Interviewer: The target is a phosphoribosyltransferase domain-containing protein from a marine metagenome: MGSYSYFYDEYHNDVAQLVERFKKIPNPHIVSIYRGSLPLGVHLSNIFKCPLSIVKYQSRDGEDSKAEWLLNLTADKSVRNNPKFFPHLIVVDDIYDTGETFRAVKALSEFQDNPDYSLMALFGNKNDDGVHYLHEQLRKWIVFPWERTPDPVHVHTEQCKHE

The starting design is an 84-residue minibinder: MSPEEEKLEAIRKSGDPKEARIVFRALYYAVKEGYDITAEVVKAILKAAGLEGKAKAFDKLKDFSSKKEVKDKIKEFYEEVMSQ

Backbone model:
């Protein structure tokens, strides 16, 4: 198993793709899954000039996994781009893995009471949870552009290991 | 007090340094790209990371005119957290 270096130019092309997908939604509302999608969520909320809410997923040993709102602005009409429309919630994550996170998010009352939402990720695996993802992860460790700081984890190591 | 208890107490008081670095890398990305981020969003993130002291620095930056001040404060804390 190796890693994949995901650069800003590829990322920006992917964001443009997401923007095209949702550009005609009259009242978008970004829901970012803490933590990995925070850069993406902030970016999209700026492009759409729309509110950003934040959800955290908690996995618990021996119990059902849960999602909880860290910031929930979905019911606040004063922040809506278009107050007369119910918001279309666009949930974003960096990686759609097993689907546990998205299933926990869908269990929140805001999604149970309104079935008209979108689930998105940059990378994903083949699962049938209604999540639109742009790239197959293919068991690789993804190094995101915002993670390339003085402490990058071994992007060069993949080249040396011949796997 | 055992080493484990000392570590837990330090985390309670000042937050987990590893968590802080991850969070501020993400927040600083927004600053470097020129994106606006509200104090409300920053506070929610910092509270979730156990960084209550830093979250309080954003209490008085709630005004519509505080966008630059929010970004400046994020940069200040990023530099602090990443320097140790």
């Amino acid at each position: 198993m190796g890693s994949y270096s995901y650069f800003y130019d590829e990322y920006h092309n992917d964001v443009a793709q997401l923007v095209e997908r949702f550009k005609k939604i009259p009242n978008p509302h970004i829901v970012s899954i803490y933590r990995g999608s925070l850069p993406l969520g902030v970016h999209l909320s700026n492009i759409f000039k729309c509110p950003l809410s934040i959800v955290k997923y908690q996995s618990r040993d021996g119990e059902d996994s849960k999602a909880e709102w860290l910031l929930n602005l979905t019911a606040d009409k004063s922040v809506r781009n278009n107050p007369k429309f119910f918001p279309h919630l666009i949930v974003v994550d960096d990686i759609y893995d097993t689907g546990e996170t998205f299933r926990a998010v869908k269990a929140l009352s805001e999604f149970q009471d309104n079935p008209d939402y979108s689930l998105m990720a940059l990378f994903g695996n083949k699962n049938d949870d209604g999540v639109h993802y742009l790239h197959e992860q293919l068991r690789k460790w993804i190094v995101f552009p915002w993670e390339r700081t003085p402490d990058p984890v071994h992007v060069h190591t993949e080249q040396c290991k011949h796997e | 007090m055992s080493p484990e208890e000392e570590k837990l107490e330090a985390i309670r008081k000042s937050g987990d340094p590893k968590e802080a670095r991850i969070v501020f890398r993400a927040l600083y990305y927004a600053v470097k790209e020129g994106y606006d981020i509200t104090a409300e969003v920053v506070k929610a993130i910092l509270k979730a990371a156990g960084l209550e002291g830093k979250a309080k620095a954003f209490d008085k930056l709630k005004d519509f005119s505080s966008k630059k001040e929010v970004k400046d404060k994020i940069k200040e804390f990023y530099e602090e957290v990443m320097s140790q």

Where do they meet?

Designer: Binder helix 2 lies against the target's Arg35, Pro39 and an aromatic patch of Tyr8, Tyr11 and Trp146. The following loop reaches target His43 and Asn46, and helix 3 covers a hydrophobic surface including target Leu38, Ile54 and Leu71. All structures and outcomes here are computed predictions, untested by experiment. Each candidate makes substitutions in the best binder so far, the parent.

Interviewer: How does Ala30→Ile alter recognition of the target?

Designer: Predicted recognition improves, and this becomes the parent. On helix 2, alanine only grazes target Val42, whereas isoleucine rests against both Val42 and Pro39. The larger hydrophobic side chain probably fills spare room.

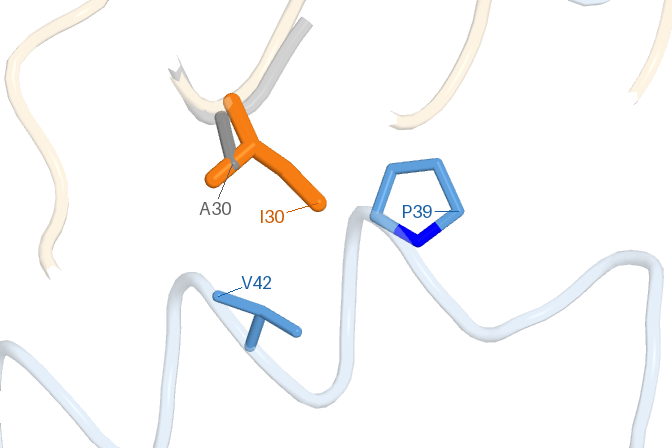
Ala30→Ile beside target Pro39 and Val42, with the old side chain gray, the new one orange and target residues blue. Each close-up shows one of several predicted models, with close polar atoms joined by dashes; a bond that most other predictions lack is treated as absent in the text.

Interviewer: Suppose Tyr29→Lys were present. Would the binder be poorer?

Designer: Yes, far poorer in the prediction. This helix 2 tyrosine nestles into the target's aromatic patch and hydrogen-bonds to its His12. With lysine, no reliable binding arrangement emerges, perhaps because a charge suits that largely nonpolar surface badly.

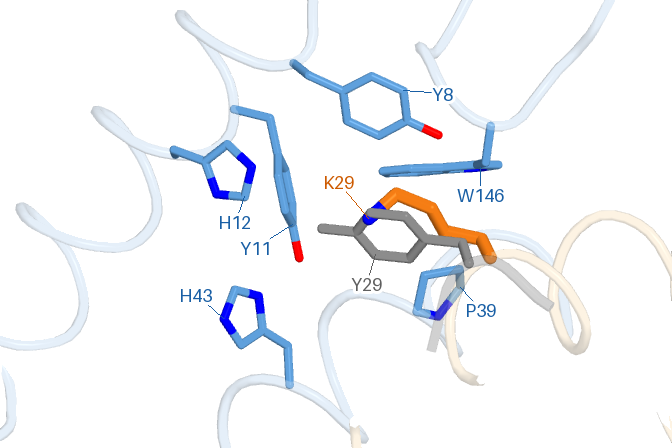
Tyr29→Lys with target Tyr8, Tyr11, His12 and Trp146.

Interviewer: If we introduce Val23→Thr, should we expect improvement?

Designer: No, expect a decline. Valine, on helix 2, brushes target Tyr34 and Arg35, and threonine brushes only Arg35. Binder Arg25 actually gains a hydrogen bond to the backbone of target Arg148, so the contacts leave the decline largely unexplained.

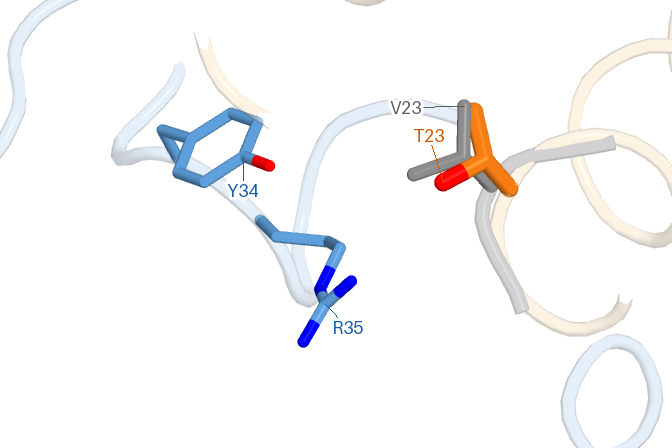
Val23→Thr near target Tyr34 and Arg35.

Interviewer: Do Tyr29→Leu, Ile30→Tyr, Asp36→His and Glu40→Leu together leave affinity intact?

Designer: No, predicted affinity drops sharply, and the binder cannot be placed with confidence. Removing the ring at 29 while enlarging residue 30 may spoil the fit around target Pro39, but no single substitution can be blamed.

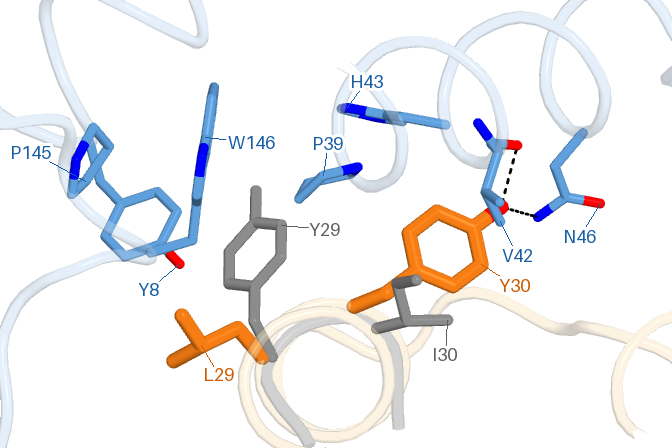
Tyr29→Leu and Ile30→Tyr with target Tyr8, Pro39, Val42 and Trp146.

Interviewer: Which direction does binding move with Tyr29→Phe?

Designer: Strongly upward in the prediction, giving a new parent. The hydrogen bond to target His12 goes, but the ring keeps its packing and adds target Pro145, while binder Ala44 meets target Leu71. The ring may settle better without its hydroxyl.

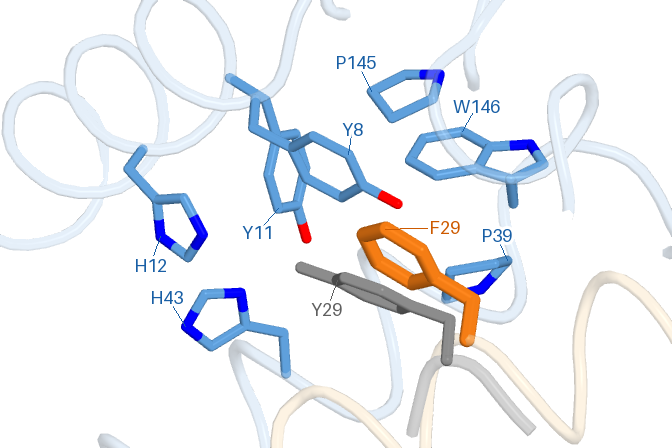
Tyr29→Phe among target Tyr8, His12, Pro145 and Trp146.

Interviewer: What does Phe29→Val do to recognition?

Designer: Modelled recognition worsens greatly. Valine retains target Pro39 and Trp146 but loses Tyr8, Tyr11 and Pro145, and binder Ile30 comes away from target Pro39. In this parent, valine seems too short to span the patch.

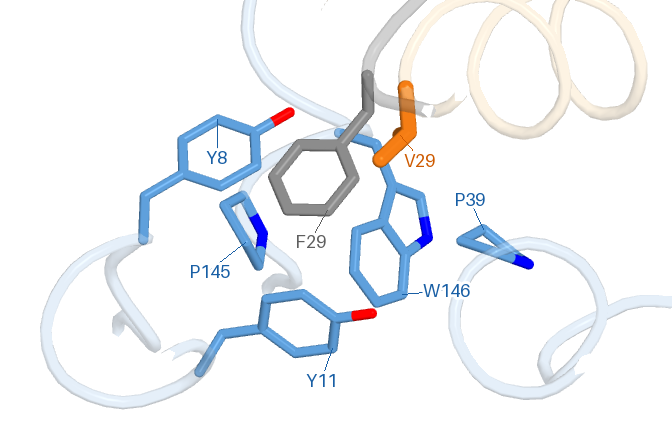
Phe29→Val with target Tyr8, Tyr11, Pro39, Pro145 and Trp146.

Interviewer: Suppose Tyr35→Asp, Glu40→Tyr, Val41→Ala and Ala48→Val were present. Would that make a poorer binder?

Designer: Yes, a much poorer one is predicted. Loop residue 35 still hydrogen-bonds to target His43. On helix 3, residue 40 trades target Leu71 for Leu73, residue 48 gains Leu71, and residue 41 loses Leu52 and Leu71. That lost hydrophobic packing may matter, though its effect is not isolated.

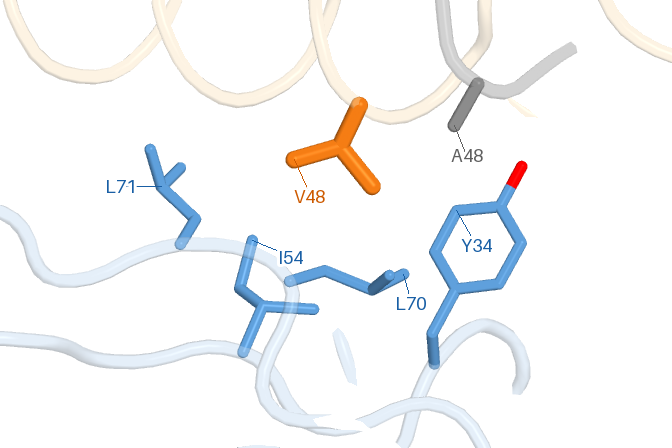
Ala48→Val beside target Tyr34, Ile54, Leu70 and Leu71.

Interviewer: Should we expect improvement from Ile22→Leu, Phe29→Val, Val41→Ile and Glu79→Gln?

Designer: No, expect a steep decline. Binder residues 22 and 41 keep their partners, 79 has no lasting contact, and Ala48 loses target Tyr34. Val29 again covers less of the aromatic patch and is the likeliest cause, given its effect alone.

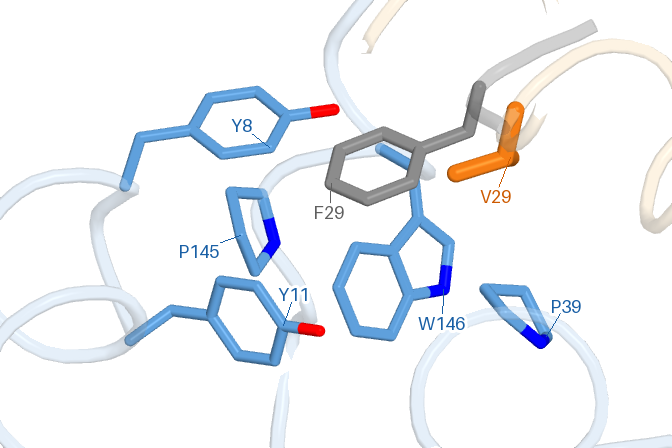
Phe29→Val facing target Tyr8, Tyr11, Pro39 and Trp146.

Interviewer: Does affinity stay intact with Phe29→Tyr, Ile30→Ala, Glu33→Gln and Val41→Thr?

Designer: No, computed affinity falls a long way. Both earlier gains are reversed, and the binder shifts. Its residue 29 leaves the aromatic patch for target Val42, residue 33 loses its hydrogen bond to target His12, and residue 41 loses target Leu52. The reversals plausibly contribute.

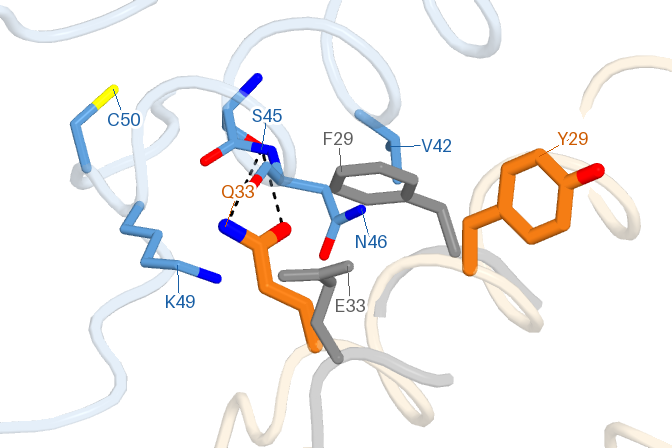
Phe29→Tyr and Glu33→Gln near target Val42 and Asn46, with the old binder laid onto the new pose.

Interviewer: Which way does binding go with Glu19→Asp, Ala26→Met, Phe29→Leu and Ala49→Met?

Designer: Far downward, by prediction. Binder Met26 reaches more of the target, including its Trp146, but Asp19 loses the hydrogen bond to target Tyr34, and Leu29 holds only target Tyr8 and Pro39. The binder moves, and its new contacts elsewhere apparently fail to compensate.

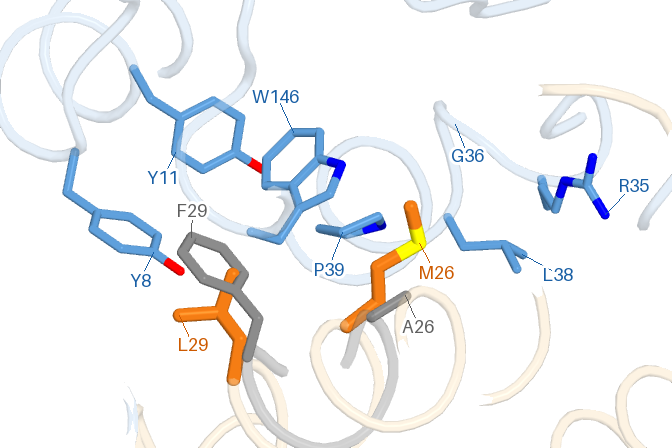
Phe29→Leu and Ala26→Met with target Tyr8, Arg35, Pro39 and Trp146.

Interviewer: How does Ile45→Asn affect recognition?

Designer: Predicted recognition becomes far worse. This helix 3 isoleucine sits against target Leu38 and Ile54, and asparagine leaves no dependable placement. Burying a small polar amide against those hydrophobic side chains is probably costly.

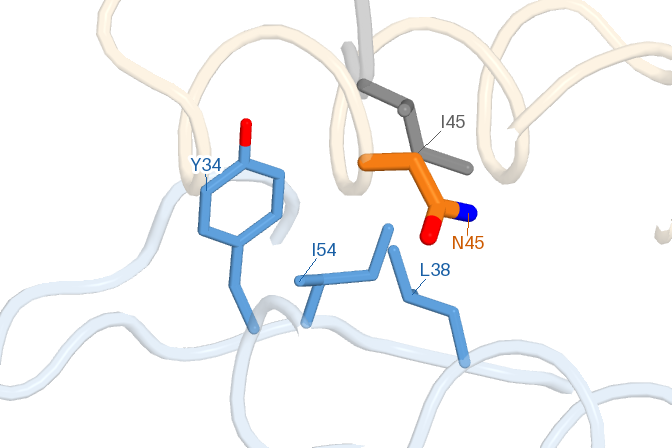
Ile45→Asn laid onto the parent's pose, beside target Tyr34, Leu38 and Ile54.

Interviewer: Suppose the binder carried Ile22→Glu, Ala26→Ile, Glu40→Leu and Lys62→Pro. Would it be poorer?

Designer: No, it is predicted to be better, and all four enter the parent. Glu22 adds a salt bridge to target Arg35, Ile26 touches that arginine as well as target Pro39, and Leu40 spans target Leu71 and Leu73. Pro62 makes no lasting contact, though nearby Phe64 meets target Val79. Some contacts go, including binder Phe29's with target Tyr11. Charge pairing and extra packing could both help, but the credit belongs to the set.

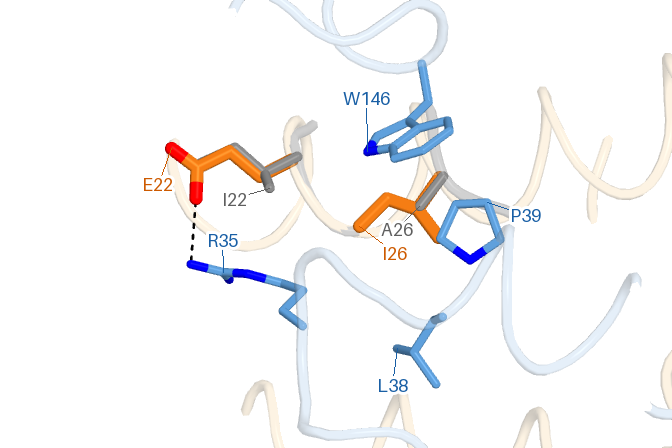
Ala26→Ile and Ile22→Glu with target Arg35, Leu38, Pro39 and Trp146.

Interviewer: If we introduce Asp36→Asn, should the binder improve?

Designer: No, expect no meaningful change, so the parent stays. This loop residue hydrogen-bonds to target Asn46 through its backbone, which either amino acid can supply.

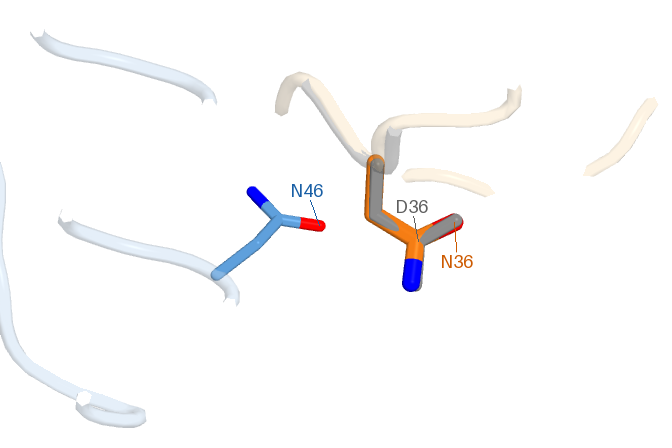
Asp36→Asn beside target Asn46.

Interviewer: Does Ile45→Tyr leave affinity intact?

Designer: Yes, predicted affinity holds, and the parent keeps isoleucine. Tyrosine loses target Ile54 but retains Leu38, adds Tyr34 and Arg35, and hydrogen-bonds to the Arg35 backbone. Its ring presumably offers the nonpolar surface that asparagine lacks.

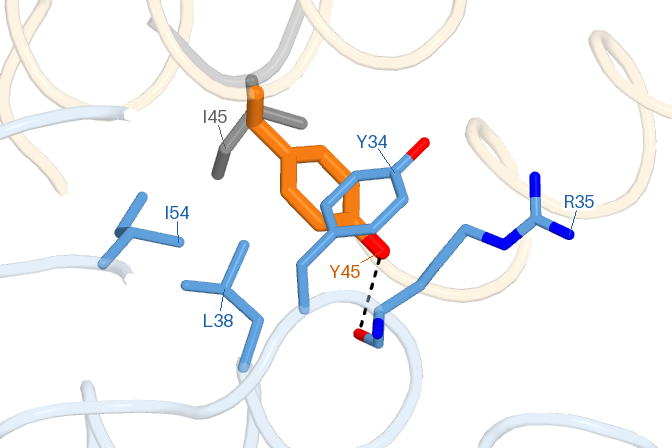
Ile45→Tyr among target Tyr34, Arg35, Leu38 and Ile54.

Interviewer: Which direction does binding move with Phe29→Ile?

Designer: Predicted binding stays about flat, and phenylalanine remains. Isoleucine keeps only target Trp146, while binder Ile26, Tyr35 and Ala44 gain packing elsewhere. The contrast with valine may reflect isoleucine's extra size or better support from this parent.

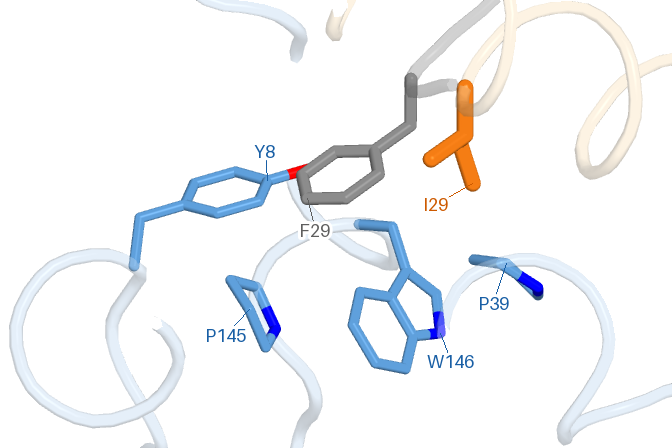
Phe29→Ile with target Tyr8, Pro39, Pro145 and Trp146.

Interviewer: How does Asp36→Glu alter recognition?

Designer: Modelled recognition is essentially unchanged, and the parent stands. The backbone hydrogen bond to target Asn46 persists, apparently indifferent to the longer side chain.

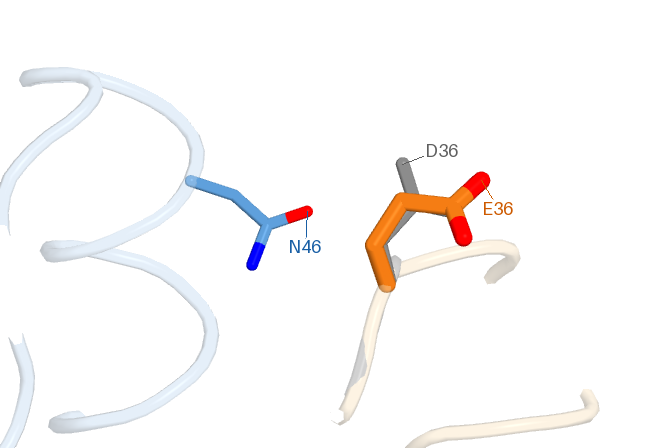
Asp36→Glu beside target Asn46.

Interviewer: Suppose Phe29→Leu, Tyr35→Met, Ile45→Val and Ala49→Gly were present. Would the binder be poorer?

Designer: No, it is predicted to be about as good, without replacing the parent. Leu29 loses target Tyr8 and Pro145, and Val45 trades target Ile54 for Tyr34. Met35 gives up a hydrogen bond but spreads over target Pro39, Val42 and His43, so gains may offset losses.

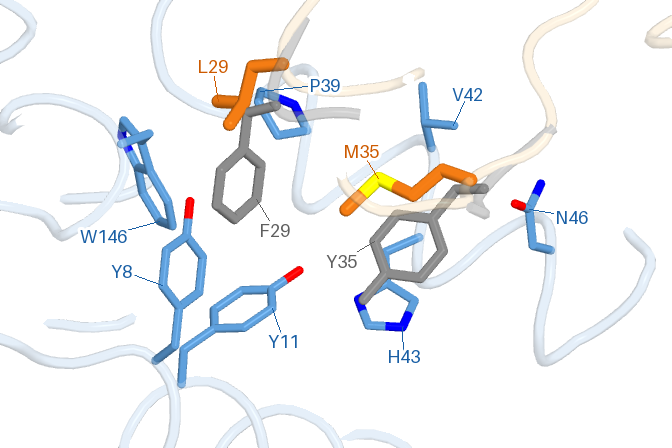
Tyr35→Met and Phe29→Leu with target Pro39, Val42, His43 and Trp146.

Interviewer: Which candidate is best overall?

Designer: The one carrying Ile22→Glu, Ala26→Ile, Tyr29→Phe, Ala30→Ile, Glu40→Leu and Lys62→Pro. It has a confidently modelled interface and is predicted to bind far better than the start: MSPEEEKLEAIRKSGDPKEAREVFRILYFIVKEGYDITALVVKAILKAAGLEGKAKAFDKLPDFSSKKEVKDKIKEFYEEVMSQ

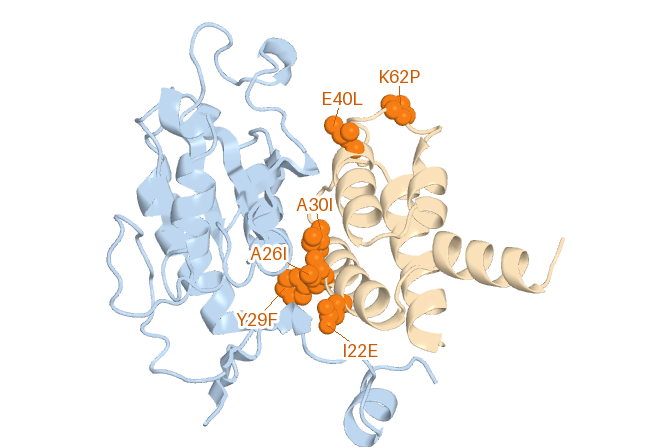
The final complex, with the target pale blue, the binder pale orange and side chains that differ from the start as orange spheres.

Interviewer: What does this target want from a binder?

Designer: The predictions favor a hydrophobic face on helix 2, with phenylalanine at 29 against the target's aromatic patch and isoleucine at 30 over its Pro39 and Val42. Each helps as a single substitution. The best design also pairs glutamates at 19 and 22 with target Arg35, and places hydrophobic side chains at 26, 40 and 41, though that evidence comes from combinations. Position 45 appears to need nonpolar surface against target Leu38, while 36 works through its backbone and accepts similar polar residues.

The predictions disfavor lysine at 29, asparagine at 45 and threonine at 23. Shrinking residue 29 is risky: valine is very costly in an earlier parent, while isoleucine, or leucine in combination, is merely tolerated in the final one.